# Fitting a nanobody to a Vibrio adhesin head domain

The target is a putative autotransporter adhesin head protein from Vibrio, containing a GIN domain. The site is a stretch of neighboring strands and their adjoining loops, where acidic and polar side chains mix with a few hydrophobic ones.

Target sequence: MVARGESSGSVKGVNKELDALKYSCSNGKFEISTKAKVAIKDGYMFELANGSLTKLTLNGAQKVEITELAAKNFHLAVNGAGKSSLLGQVEHLSVSLNGAAQVDASALESQTGKVKVNGSGLVRLNVSSELNAKVNGSGRIEYIGEPKSLEAKVNGVGSISLMQ

Starting nanobody: QVQLQESGGGLVQAGGSLRLSCAVSGISEVIRVMYWYRQAPGKQRELVAIITRGGRARYADSAKGRFTISRDNTKNTVYLQMDNLKPEDTAVYYCNALVNFEHYWGQGTQVTVSS

Predicted complex (target, then binder):
């Protein structure tokens, strides 16, 4: 199955797991979910090359790579335990991670980042000017870059640190 | 299993050049991003350069204008050309590859720049 919007994309997975996939796309916003009754063993692999994408919501345990991000603002919401990788550049990145997922935006050049991790997940990001980061629980936020403004708050046993 | 092997480090006089290489083996998936990091004695590891699958490169401020990252996707190899080297570039240089949502590190190669 190939997910298409204003740009091209592809989806890889086993046939049985592909049938459990739900998605919607409109006006630069994309949402991917899995059906609640299906155990996903290997997950889905999405490759999206969509420079106009401004929002992505991932519900479940998907594996997603987004290349060629170029929006002014980009928001990623992850609810579950999937893995995602974001590449490109944006001015303002916002990430909300609820659960145990992993988000790697270390190759997404961002001027500002606003990141909230609720649970035990991991967000990596690359910021040049400003980082506002919050961890509630045992999760981690790791960053690269030398932001001039860094606001970091950890409620729990998690961490916010340079990527090692 | 994925393995990264750096080479090309060594001792060089200030103002000289070195070219580092990092070959990635044991891979059946696409390498999304390749990175060069360095760690000087007593310092935290820091990013030097990033190159994406499509060849788009970014540099830390300390490397801009002097270092060039490139990659050969047919050989799964990333390079770092380092010109006009300064004593403060002395560090262990590490290769990192993003493969299947995981980062893999090489063992590092020592670069020493003498005055």

All structures and binding outcomes here were computed, not measured. Numbering runs sequentially along each chain rather than following an antibody scheme.

## Around the target's Asp104 and Ser106

The first variant, Ile50Ser, was predicted to be very unfavorable for binding. The binder's Ile50, in CDR2, had only grazed the target's Ser106, Ala107 and Asn126, yet with serine no reliable complex emerged. Such light contacts do not explain the loss, though isoleucine's hydrophobic bulk may have supported the binder's own surface.

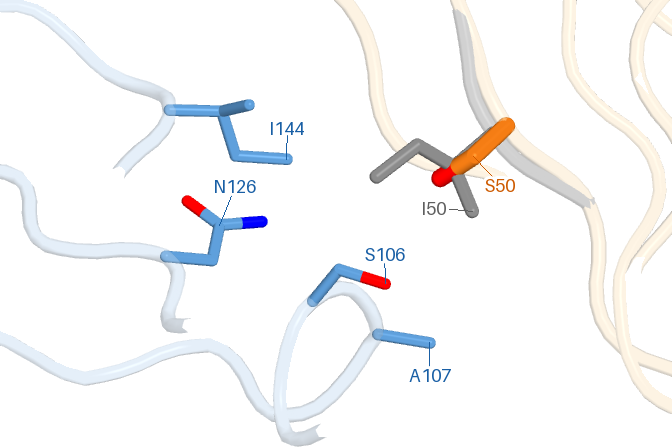
Ile50Ser laid onto the earlier pose near Ser106, Ala107 and Asn126, with the old side chain gray, the new one orange and target residues blue. Throughout, dashed lines are the polar contacts of just the one model drawn; only those that persist from model to model count as bonds in the text.

Arg58Asn/His103Tyr improved predicted binding and became the current lead. In CDR2, Asn58 replaced a salt bridge to the target's Glu109 with a hydrogen bond. In CDR3, Tyr103 kept histidine's hydrogen bond to the target's Asp104 and added one to Arg124, plausibly because its hydroxyl can both donate and accept. The binder's Tyr35 also gained a bond to Asp104. Neither swap can take the credit alone.

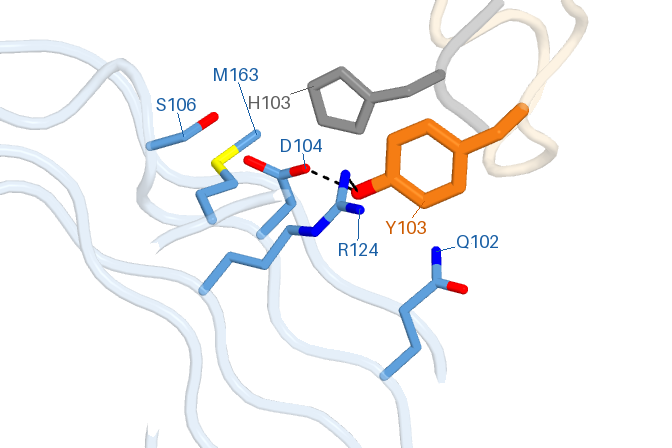
His103Tyr beside the target's Asp104, Arg124 and Met163.

With Tyr35Gln/Arg53Tyr, modelled binding dropped sharply and no convincing pose remained. Tyr35, in CDR1, had hydrogen-bonded to the target's Asp104 and Ser106 and rested against Met163, while Arg53, in CDR2, had paired with Glu47. Losing either the ring or the charge could have mattered.

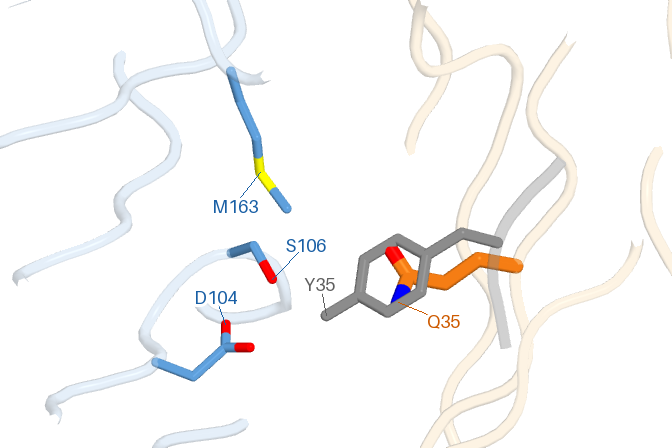
Tyr35Gln with the target's Asp104, Ser106 and Met163.

Given Tyr35Thr/Arg53Gly/Leu98Phe/Tyr103Leu, expected binding also fell steeply, with no dependable placement. Both tyrosines that bonded to the target's Asp104 were gone, as was the salt bridge to Glu47, and CDR3's Leu98, which lay against Asp104, became bulkier. Stripping so many polar partners from a charged surface was probably costly.

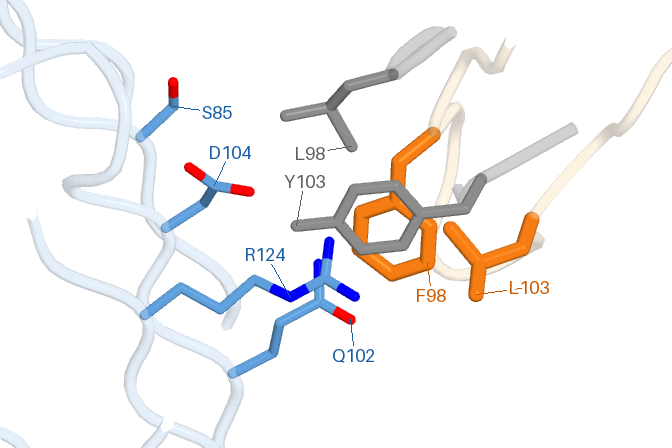
Leu98Phe/Tyr103Leu laid onto the earlier pose near the target's Ser85, Asp104 and Arg124.

## CDR3 and its neighbors on the strands

Phe101Trp was predicted to bind worse and was set aside. The binder's Phe101 had nestled among the target's Met45, Lys63, Val64, Lys83 and Ser84, with a backbone hydrogen bond to Gln102. Tryptophan kept most of this and reached Ser85, but lost Met45, while the binder's Ile50 slipped off Ser106. The larger ring may have shifted how the nanobody sat.

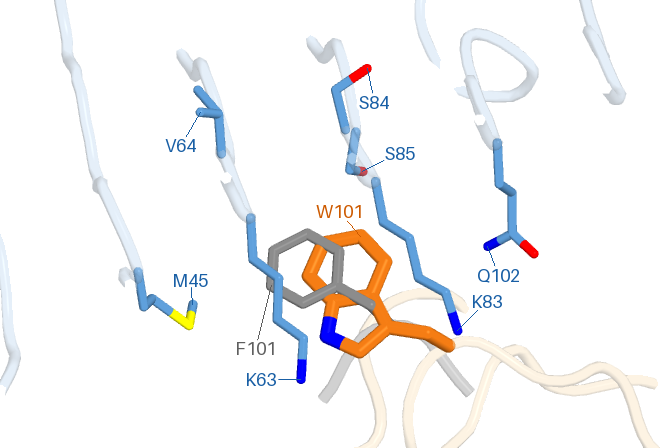
Phe101Trp among the target's Met45, Lys63, Val64, Lys83 and Ser85.

Arg32Lys/Leu98Asn/Phe101Tyr/Tyr103Lys left the binder far less able to bind in the prediction, with no credible pose. CDR1's Arg32 had formed a salt bridge with the target's Glu65, which lysine could in principle preserve. The other swaps made three CDR3 contacts more polar, and one put a positive charge where tyrosine had met the target's positive Arg124. Their effects could not be separated.

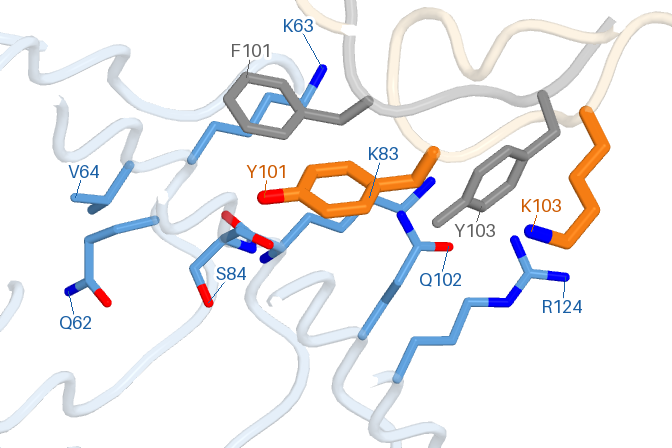
Phe101Tyr/Tyr103Lys laid onto the earlier pose near the target's Lys63, Lys83 and Arg124.

Ile50Val/Thr52Asn/Ala57Val/Phe101Met was computed to be strongly unfavorable, and its placement was uncertain. In the current lead, Ile50 lay against the target's Ser106 and Ile144, Thr52 met Leu87, and Ala57 just brushed Glu109. Shortening the isoleucine and trading Phe101's flat ring for a flexible chain may have loosened two patches at once.

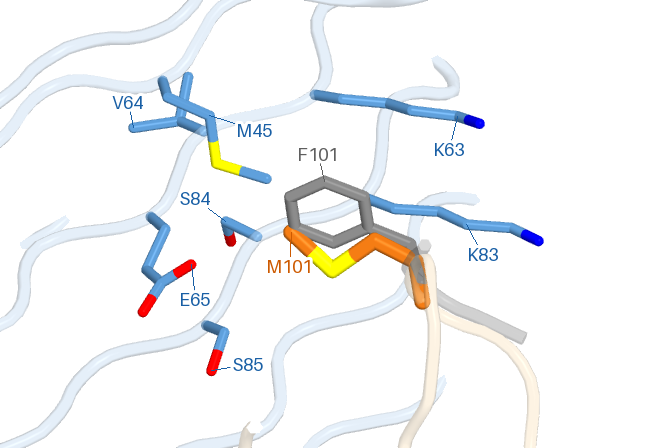
Phe101Met near the target's Met45, Lys63, Val64 and Lys83.

Tyr103Ser on its own greatly reduced predicted binding, leaving no well-defined complex. Serine keeps a hydroxyl, but is probably too short to reach the target's Asp104 and Arg124, and it has no ring to lay against the arginine.

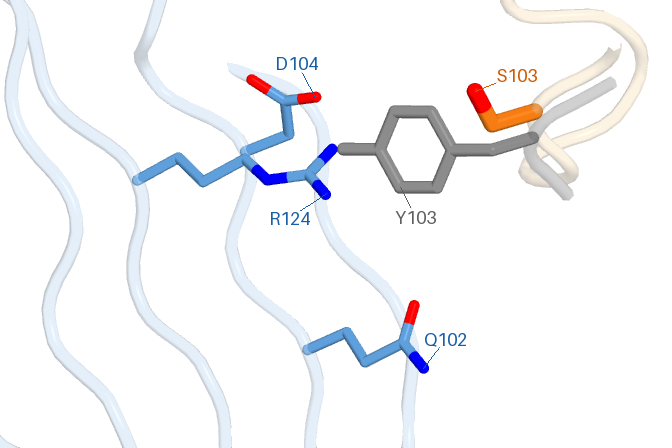
Tyr103Ser with the target's Gln102, Asp104 and Arg124.

## The acidic edge and the target's Leu87

With Arg32Phe/Tyr35Ser/Ile50Leu/Thr52Asn, modelled binding plunged and no trustworthy pose appeared. The swaps removed the salt bridge to the target's Glu65 and the tyrosine bonded to Asp104 and Ser106, and reshaped the side chains facing Ile144 and Leu87. Any of these could have contributed.

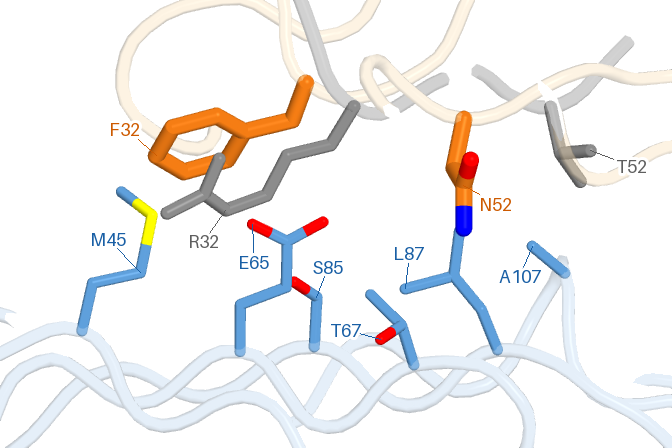
Arg32Phe/Thr52Asn near the target's Glu65, Thr67, Leu87 and Ala107.

Given Arg53Lys, expected binding rose substantially, and this variant became the current lead. Arg53 had formed a salt bridge with the target's Glu47, whereas Lys53 held no lasting contact, so its own contacts do not explain the gain. Elsewhere, the binder's Arg32 reached Thr67, Val33 met Leu87, and framework Leu47 made a backbone hydrogen bond with Met163. Lysine's smaller tip perhaps let the whole binder settle better.

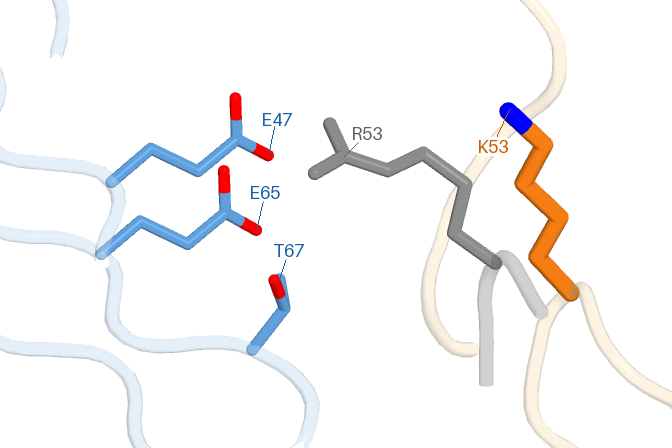
Arg53Lys near the target's Glu47, Glu65 and Thr67.

Arg32Pro/Val33Ala/Phe101Ile/Tyr103Leu was predicted to bind far worse, had no reliable pose and was dropped. Arg32 had by now paired with the target's Glu47 and Glu65, and Val33 had covered Leu87 and Ala107. Proline cannot form those salt bridges, alanine offers less surface, and CDR3 lost both interface rings, so several losses probably combined.

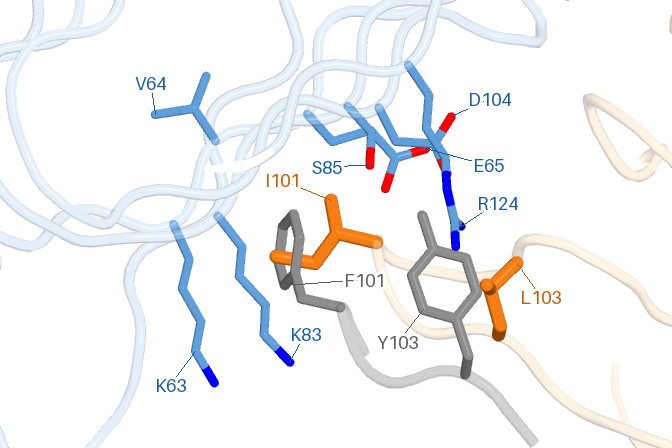
Phe101Ile/Tyr103Leu near the target's Lys63, Lys83, Asp104 and Arg124.

Arg32Thr/Val33Ile/Thr52Asp/Gly54Leu left the binder better able to bind in the prediction and became the current lead. Thr32 gave up arginine's salt bridges and its closeness to the target's like-charged Lys12, instead hydrogen-bonding to Glu65 and touching Leu87. Ile33 kept only Ala107. Asp52 sat against Leu87 and Ala107, which threonine had merely skimmed, and Leu54 reached Glu68, where glycine had offered nothing. The binder's Lys53 now paired with Glu65. The gain belonged to the set, perhaps through a closer fit along this edge.

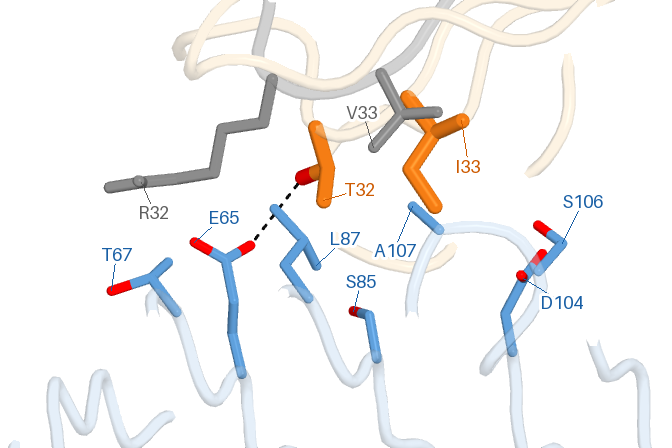
Arg32Thr/Val33Ile beside the target's Glu65, Leu87 and Ala107.

Ile33Tyr/Asp52Tyr was computed to be highly unfavorable, yielding no convincing complex. Both original side chains touched the target's Ala107, and Asp52 also touched Leu87, so two large rings may have overcrowded that spot.

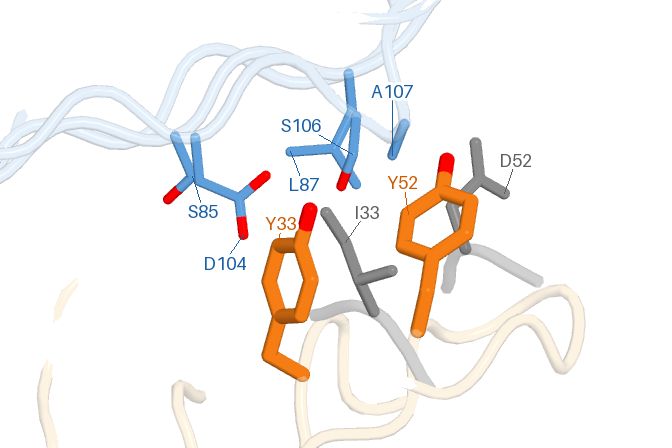
Ile33Tyr/Asp52Tyr near the target's Leu87, Ser106 and Ala107.

## CDR2 along the target's loops

Asp52Thr/Asn58Arg, which restored two starting residues, reduced predicted binding. Thr52 kept the target's Leu87 but lost Ala107. Asn58 had hydrogen-bonded to Glu109 and Asn126, whereas Arg58 only leaned on Asn126, without regaining its old salt bridge. A short amide may suit this spot better, though the two swaps shared the result.

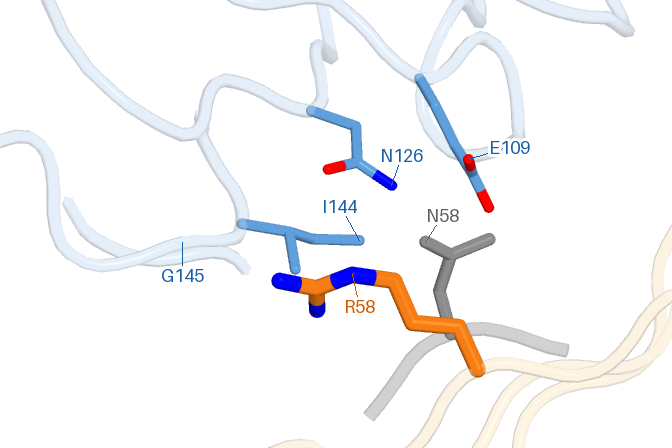
Asn58Arg near the target's Glu109, Asn126 and Ile144.

With Asp52Ser/Arg56Tyr/Leu98Phe/Phe101Ile, modelled binding dropped heavily despite some new contacts. Tyr56 traded arginine's hydrogen bond to the backbone of the target's Gly88 for one to Asn126, and touched Ala107 and Glu109. Phe98 added Ser85. However, Ser52 scarcely reached Leu87 and Ala107, and the binder's Asn58 lost Glu109. Ile101 kept Met45, Lys63 and Lys83 but let go of Val64, Glu65, Ser84 and the bond to Gln102. These losses apparently outweighed the additions.

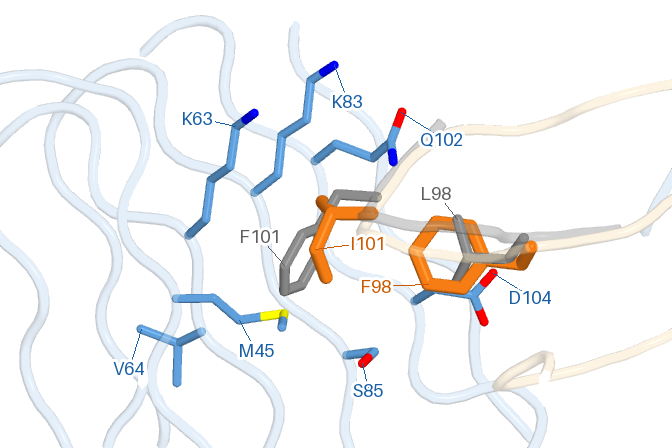
Phe101Ile/Leu98Phe among the target's Met45, Lys63, Lys83, Ser85 and Asp104.

Given Thr32Tyr/Leu54Gly, expected binding fell. Tyr32 lay against the target's Glu65 but lacked threonine's hydrogen bond and its contact with Leu87. Gly54 could not reach Glu68, and the binder's Asp52 lost Ala107. Either swap may have loosened this edge.

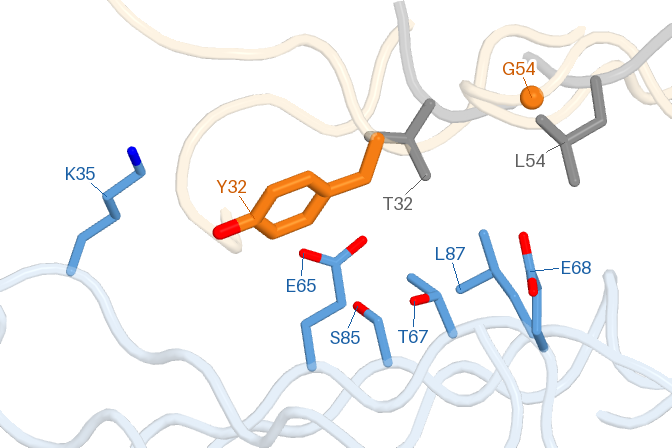
Thr32Tyr/Leu54Gly near the target's Glu65, Glu68 and Leu87.

## What this surface asks of a binder

The best design carried Arg32Thr/Val33Ile/Thr52Asp/Arg53Lys/Gly54Leu/Arg58Asn/His103Tyr. It had a confidently modelled interface and was predicted to bind far better than the starting nanobody.

Final nanobody: QVQLQESGGGLVQAGGSLRLSCAVSGISEVITIMYWYRQAPGKQRELVAIIDKLGRANYADSAKGRFTISRDNTKNTVYLQMDNLKPEDTAVYYCNALVNFEYYWGQGTQVTVSS

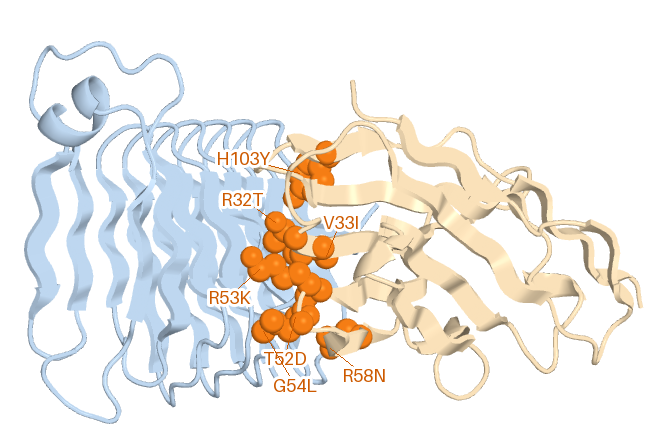
The final complex, with the target pale blue, the binder pale orange and side chains that differ from the start as orange spheres.

The predictions favor two aromatic anchors in CDR3: phenylalanine at 101, spread across the target's Met45, Lys63 to Glu65, Lys83 and Ser84, and tyrosine at 103, reaching Asp104 and Arg124. In CDR2 they favor hydrophobic isoleucine at 50, against Ser106 and Ile144, and lysine over arginine at 53, near Glu65. Each of these positions was tested by a single swap.

Support for the rest comes from combined swaps. The predictions favor keeping the binder's Tyr35 as a hydrogen-bonding partner for Asp104 and Ser106, with compact side chains at 32, 33 and 52 around Glu65, Leu87 and Ala107. Leucine at 54 reaches Glu68, and asparagine at 58 bonds to Glu109 and Asn126.

They disfavor serine at 50 or 103, tryptophan at 101, and paired large rings at 33 and 52. They also caution against relying on arginine just because the surface is acidic: the best design had replaced three arginines that began in salt bridges.